# Reviewing a nanobody against a streptococcal carboxymuconolactone decarboxylase-like protein

The target is a carboxymuconolactone decarboxylase-like domain-containing protein from Streptococcus, possibly a single domain of it: MTQSRFDIGLEKFAEIDGELGQATKENLDQISPDLSRMVIEMFGDVYKREGLPLRTRELIAISTLLAMGGCEEQLRMHTYAALSAGVTKEEIVEILIQDINYCGIARVLNAAKVIKDVLA

The starting binder is a 123-residue nanobody (VHH): QVQLVESGGGLVQAGGSLRLSCAASGSNSRLNIMGWYRQAPGKERELVAAISYGGTTEYADSVKGRFTISRDNAKNTVYLQMNSLKPEDTAVYYCNFDVLVLRGGSFLIEDYWGKGTPVTVSS

Backbone model:
Amino acid sequence: MTQSRFDIGLEKFAEIDGELGQATKENLDQISPDLSRMVIEMFGDVYKREGLPLRTRELIAISTLLAMGGCEEQLRMHTYAALSAGVTKEEIVEILIQDINYCGIARVLNAAKVIKDVLA
Amino acid sequence: QVQLVESGGGLVQAGGSLRLSCAASGSNSRLNIMGWYRQAPGKERELVAAISYGGTTEYADSVKGRFTISRDNAKNTVYLQMNSLKPEDTAVYYCNFDVLVLRGGSFLIEDYWGKGTPVTVSS
């Protein structure tokens, strides 16, 4: 019954998308196998926790990436992941609205552009 | 490579029903949206309905309440139940598979289309 942290990481990536873990590994291995392992293991360390369901974690990810700015590729991927996990278009729009108060209009408008491309 | 196989079209009288099916092969991605578009002669292709892997749906206004999209993720198959059909629903219906993939370090959107299945609704 013992799985490595790496195997758990790949399993948790697969809950988002069946090919995402392997693609991430291949991509990062070109830079450093250590970076690849660390990213995959840390992802699994977080996503194995049962304190929040996957759909909730994806809502949080979208809001966080919106707030950071400059994360357009990750925001696009996590918008698709949220839809895959059962988050609705209406819920994603509510994140944009919610974040006006906390992130400001400029951040929200930049994020809305990325999200509109996914939802169109 | 993703391949789409459509079925279920045909000729039906107004007020009748049809169920379209589309099976996708060649992708194990969950980051996909499947759907149905239609194109009548002389018109542009238009969205009919779409559904994400997680079950989130979108419908064209003209079909709301009459058409229902669903999917079977185990078979990677999308269905369109078309009820209360009208002559204006006559079109070629195309299955669409829209998937986000990681290629060369970038997330890219890839669109795949079926060959189309004709639906004719007679008055």

The site is mostly helical and centres on two stretches of the target, Ala14 to Asn27 and Glu73 to Glu90. In the starting design, the binder's CDR1 lies by target Asp17 and Glu19, CDR2 runs from Leu83 to Lys89, and CDR3 covers Leu20, Met77 and Tyr80.

All structures and binding effects here are computed predictions, with no experiments behind them. Numbering is sequential along each chain and follows no antibody scheme. Each variant is built on and compared with the template, meaning the best design up to that point.

## S29Y, G105Y and S106K

These changes together are predicted to diminish binding, and the variant has no reliable docked structure. In the template, binder Ser29 in CDR1 hydrogen-bonds to target Asp17. In CDR3, the backbone of Gly105 bonds to target Asn27, while Ser106 only brushes target Glu73. Larger side chains may disrupt these polar contacts or reshape the loops, but no single change can be blamed.

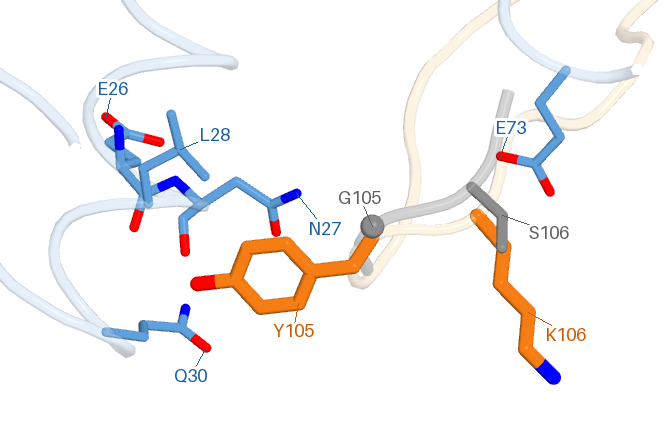
G105Y and S106K overlaid on the template's pose near target Asn27 and Glu73, with old side chains gray, new ones orange and target residues blue. Only one of the repeated predictions is pictured each time, with dashes for its possible hydrogen bonds; the text goes by what most predictions agree on, which may be fewer bonds.

## T56S and D98R

This pair is predicted to boost binding and becomes the template. In CDR2, Ser56 keeps threonine's packing against target Thr88 but loses its hydrogen bond to the backbone of target Val87. In CDR3, Asp98 bonds to target Tyr80, whereas the longer Arg98 reaches the backbone of target Asp117 and Ala120. Binder Ile33 also gains packing on Tyr80.

Arginine is well suited to donating hydrogen bonds to backbone carbonyls, so its reach toward the target's C-terminus is a plausible benefit, although the two changes are not tested separately.

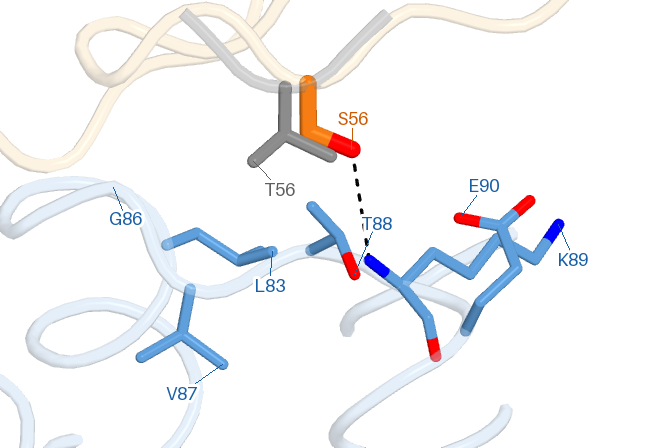
T56S beside target Val87, Thr88 and Lys89.

## N28H, F107L and I109P

The variant is predicted to boost binding, and all three changes carry forward. His28 in CDR1 preserves asparagine's packing and backbone bond with target Glu19. In CDR3, Leu107 covers the same target residues as phenylalanine (Leu20, Glu73 and Met77), while its backbone bond moves from Glu73 to Arg76. Pro109 gives up isoleucine's packing on target Tyr80, Asp117 and Val118, and only grazes Arg76 and Tyr80.

Elsewhere, binder Ser29 gains a backbone bond to target Glu19, and binder Leu31 and Leu102 gain packing on target Leu20 and Asn27, respectively. Binder Arg30 and Leu31 lose some contact with target Asp17, and binder Ser56 comes away from target Thr88. Proline may stiffen CDR3 in a useful shape, but these mixed shifts single out no cause.

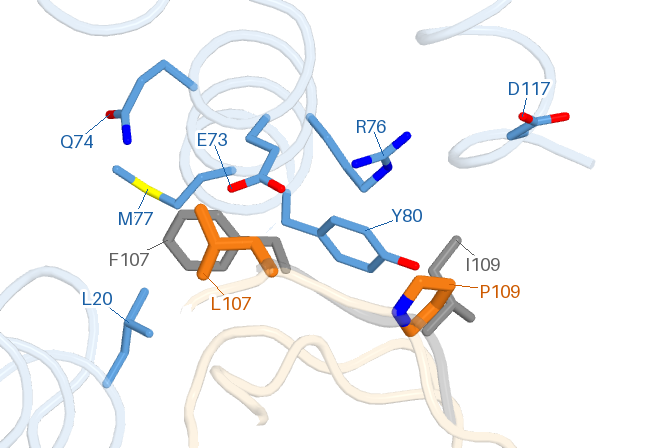
F107L and I109P near target Leu20, Glu73, Arg76, Met77 and Tyr80.

## L31F, E58R and L100I

This combination is predicted to diminish binding sharply, leaving no dependable pose. In the template, Leu31 in CDR1 nestles among target Ile16, Asp17, Leu20, Tyr80 and Ala81, where phenylalanine may be too bulky. Glu58 in CDR2 forms a salt bridge with target Lys89, which arginine would replace with like charges. Leu100 in CDR3 rests on target Arg76, Met77 and Tyr80, a fit that branching nearer the backbone could upset. Any of these might contribute.

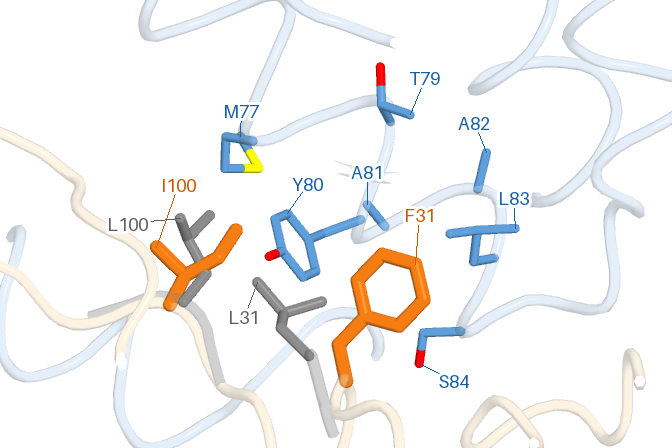
L31F and L100I overlaid on the template's pose near target Met77, Tyr80 and Ala81.

## S29K, L31K and S52L

These changes are predicted to diminish binding severely, and the complex cannot be modelled with confidence. Binder Lys29 might pair with target Asp17 or Glu19, but it removes the serine hydroxyl that bonds to Asp17. Binder Lys31 brings a charge to a largely nonpolar patch. In CDR2, Ser52 packs on target Leu83 and bonds to its backbone, so leucine there may simply lack room.

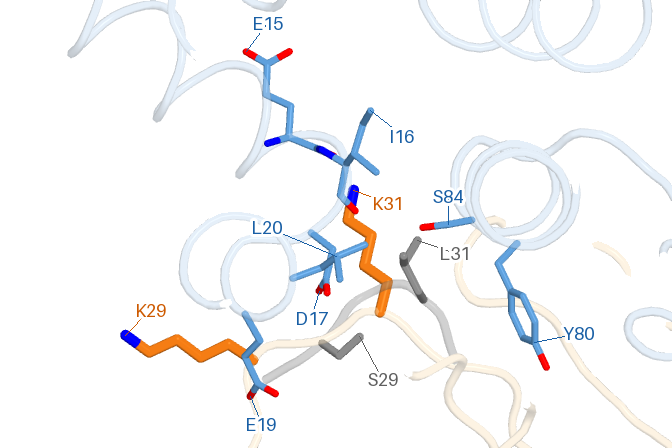
L31K and S29K overlaid on the template's pose near target Asp17, Glu19, Leu20 and Tyr80.

## L31G, R98Y and S106R

Together these are predicted to diminish binding greatly, with no convincing pose. Glycine removes the binder side chain that bridges target Leu20 and Tyr80. Tyr98 is unlikely to reproduce arginine's bond to the backbone of target Asp117. Binder Arg106 could complement target Glu73, which serine scarcely reaches, but any benefit is not enough to rescue the variant.

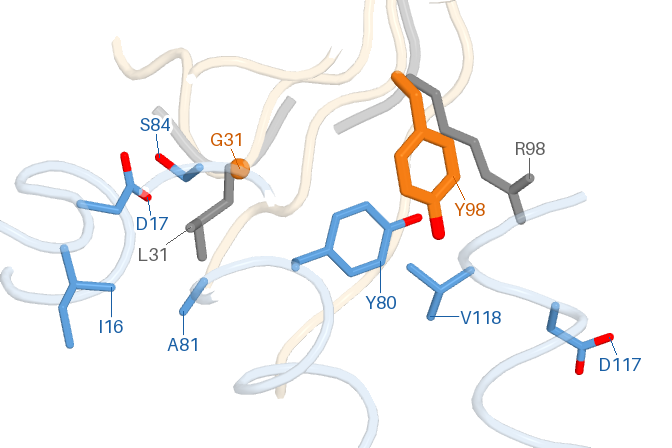
L31G and R98Y overlaid on the template's pose near target Asp17, Tyr80 and Asp117.

## R98G

This change alone is predicted to diminish binding sharply, and no trustworthy pose remains. Glycine cannot make the side-chain bond to the backbone of target Asp117, and it may also loosen the base of CDR3. The starting design docks with aspartate here, so positive charge is not a requirement. Both aspartate and arginine hydrogen-bond to the target, suggesting that a polar anchor is what matters.

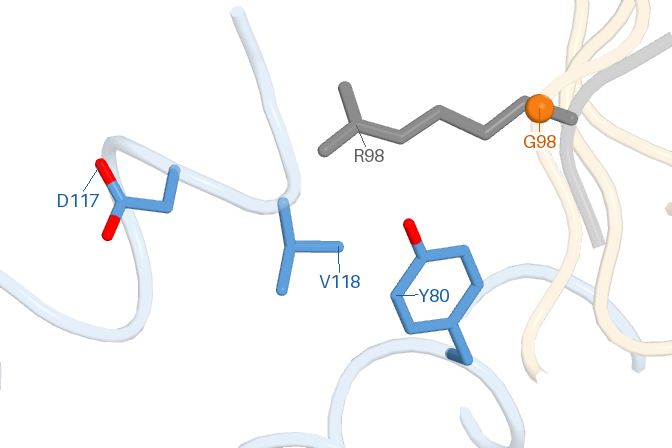
R98G near target Tyr80, Asp117 and Val118.

## G54E, S56T and G105K

The variant is predicted to diminish binding markedly and yields no reliable placement. In the template, Gly54 in CDR2 makes a backbone-to-backbone bond with target Ser84, a close approach that glutamate could obstruct. Binder Ser56 only skims target Val87 to Lys89, and binder Gly105 lightly touches target Asn27 and Glu73. Thr56 is tolerated in the starting design, so suspicion falls more on the replaced glycines.

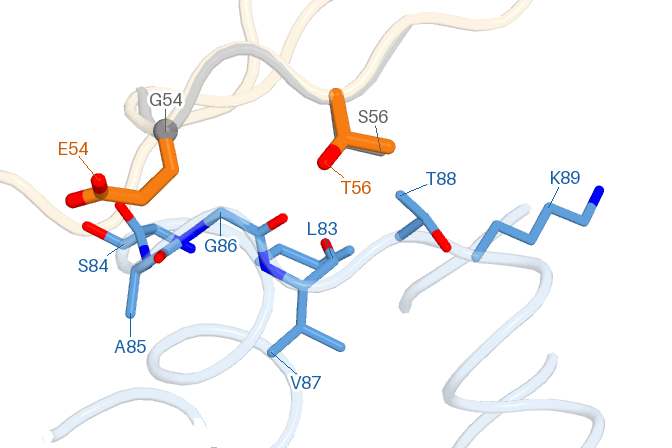
G54E and S56T overlaid on the template's pose along target Leu83 to Lys89.

## S52A

This single change is predicted to boost binding and joins the template. Binder Ala52 still packs on target Leu83, though serine's hydrogen bond to that residue's backbone is gone. Binder Gly54 now bonds to the Leu83 backbone in place of Ser84. Binder Ser56 regains packing on target Thr88 and adds a bond to the backbone of target Lys89.

Removing the hydroxyl appears to let CDR2 settle more favorably, with Gly54 taking over as the partner for Leu83. A side-chain hydrogen bond can be expendable when the backbone supplies a substitute.

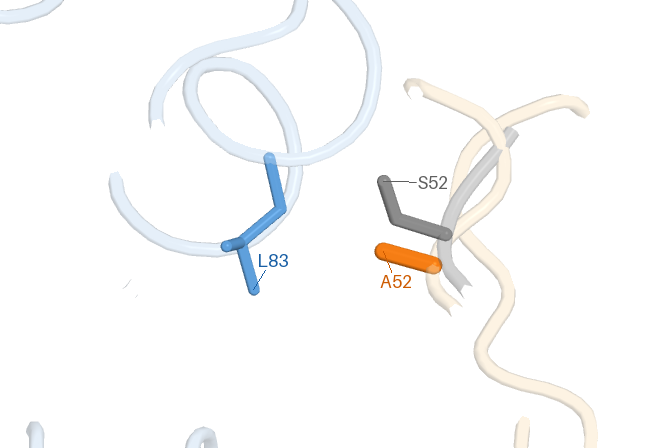
S52A beside target Leu83.

## I33F

This change is predicted to leave binding about the same, so the template keeps Ile33. In CDR1, isoleucine packs on target Tyr80, and the larger phenylalanine also reaches target Leu83 and Val118. Meanwhile, binder Ser56 loses its packing on target Thr88. The ring evidently fits, but its extra contact may be offset by the disturbance to CDR2.

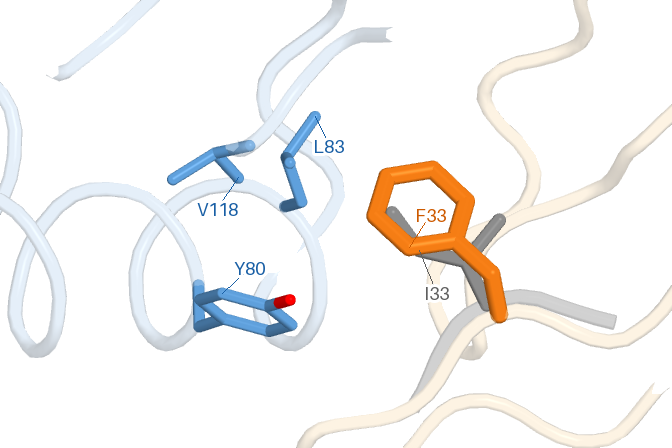
I33F among target Tyr80, Leu83 and Val118.

## H28R, G54Y and S106Y

This trio is predicted to diminish binding heavily, with no credible docked structure. Binder His28 bonds to target Glu19 through its backbone, which arginine could in principle retain, and binder Ser106 hardly meets target Glu73. The clearest concern is binder Gly54, where a tyrosine ring may prevent the backbone bond to target Leu83. That would agree with the G54E variant, though neither isolates the position.

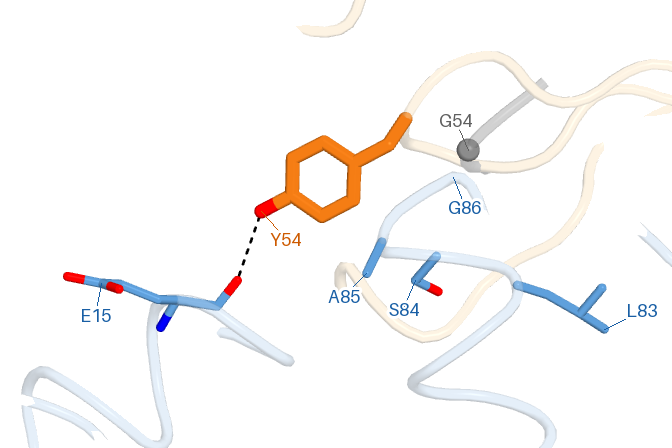
G54Y near target Leu83, Ser84 and Gly86.

## S27I and L31F

These two CDR1 changes are predicted to diminish binding steeply, and the pose is unresolved. In the template, Ser27 has only glancing contact with target Glu19, an acidic neighbour that offers isoleucine little. Leu31 packs on target Asp17, Leu20, Tyr80 and Ala81. Phenylalanine may crowd that patch, but the change at position 27 could equally be responsible.

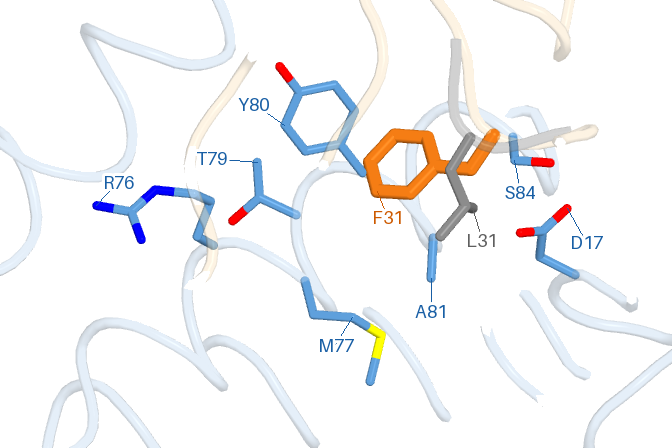
L31F overlaid on the template's pose near target Asp17, Tyr80 and Ala81.

## S27F

On its own, this change is predicted to diminish binding sharply. Serine's slight contact with target Glu19 gives way to a phenylalanine with no consistent target contact. Binder His28 and Ser29 both lose their backbone bonds to Glu19, and binder Arg30 loses its backbone bond to target Ser84.

The likely inference is that Ser27 supports the shape of CDR1, so a residue at the margin of the interface can still govern its neighbours' contacts. This also cautions against blaming the preceding result on L31F alone.

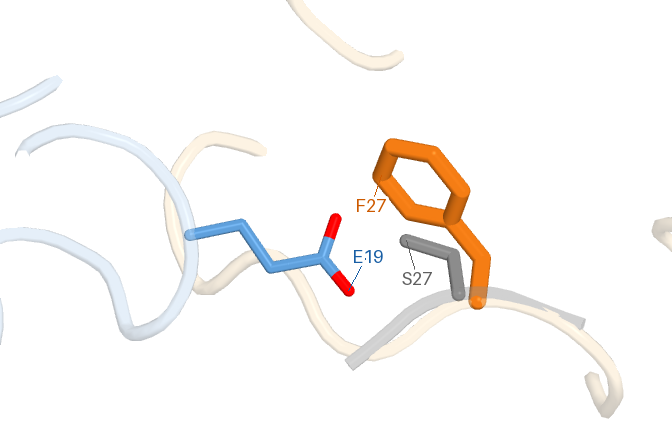
S27F near target Glu19.

## S56I, L108F and P109Y

The combination is predicted to diminish binding greatly and gives no dependable pose. Binder Ser56 packs on target Thr88 and bonds to the backbone of target Lys89, and isoleucine lacks the hydroxyl for that bond. In CDR3, Leu108 and Pro109 lie lightly against target Arg76, with Pro109 also grazing Tyr80. Two aromatic rings and the loss of proline could reshape this loop, though the effects cannot be separated.

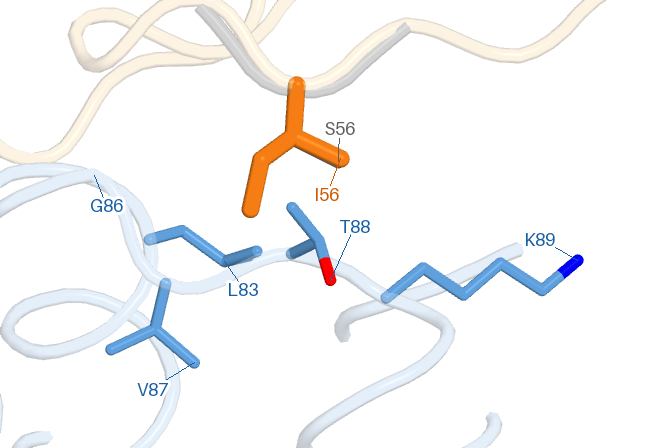
S56I overlaid on the template's pose near target Val87, Thr88 and Lys89.

## S56N, L100N and V101Y

These changes are predicted to diminish binding severely, with no reliable model of the complex. Binder Asn56 remains polar but may not match serine's geometry at target Thr88 and Lys89. Binder Asn100 puts an amide where leucine packs on target Arg76, Met77 and Tyr80, probably sacrificing hydrophobic contact. Tyr101 adds bulk to CDR3 where valine only brushes target Leu20.

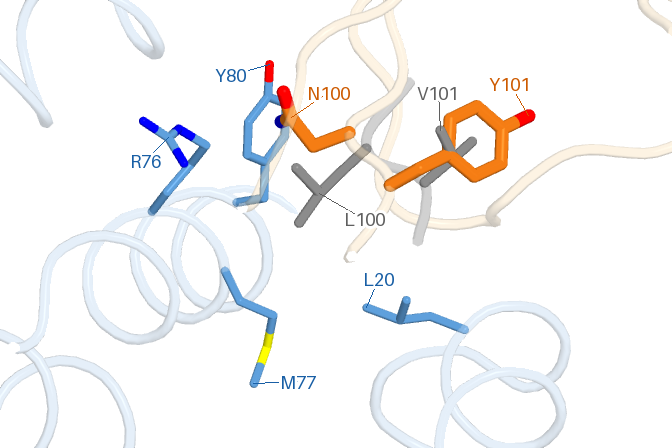
L100N and V101Y overlaid on the template's pose near target Leu20, Arg76, Met77 and Tyr80.

## The resulting design

The best design is the S52A variant, which carries N28H, S52A, T56S, D98R, F107L and I109P. It is predicted to bind far better than the starting design, and its modelled interface is moderately confident.

Its sequence is: QVQLVESGGGLVQAGGSLRLSCAASGSHSRLNIMGWYRQAPGKERELVAAIAYGGSTEYADSVKGRFTISRDNAKNTVYLQMNSLKPEDTAVYYCNFRVLVLRGGSLLPEDYWGKGTPVTVSS

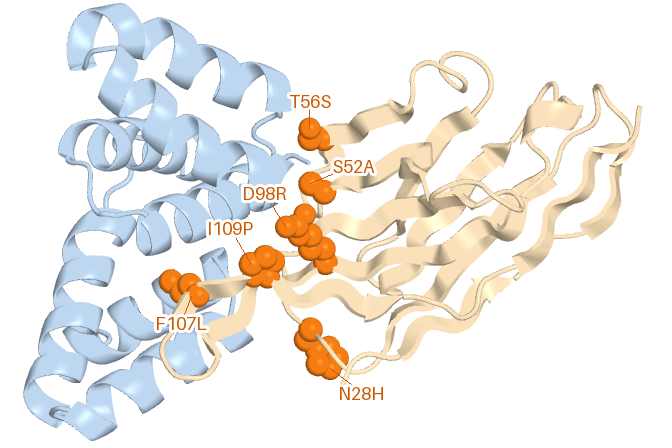
The final complex, with the target pale blue, the binder pale orange and side chains that differ from the start as orange spheres.

## What this target wants from a binder

The predictions favor medium-sized hydrophobic side chains over target Leu20, Met77, Tyr80 and Ala81, supplied by binder Leu31, Leu100 and Leu107, with Ile33 also on Tyr80. Every variant altering Leu31 or Leu100 is predicted to bind worse, though always alongside other changes. Position 33 accepts phenylalanine without a gain.

Polar contacts surround this core. The predictions favor binder Arg98 reaching the backbone of target Asp117, and binder residues 28 to 30 holding target Glu15, Asp17, Glu19 and Ser84, largely through backbone bonds. Along target Leu83 to Lys89, they favor a compact CDR2 with Ala52, Gly54 and Ser56, while binder Glu58 keeps its salt bridge to Lys89 despite the like charge of nearby target Glu90.

The clearest things to avoid are glycine at binder position 98 and phenylalanine at position 27, each predicted to be damaging alone. Combined changes also argue, less firmly, against bulk at positions 52 and 54, replacing Gly105 and reversing the charge at 58. Overall, the predictions favor changes that preserve the close fit of the loops over those that merely add surface.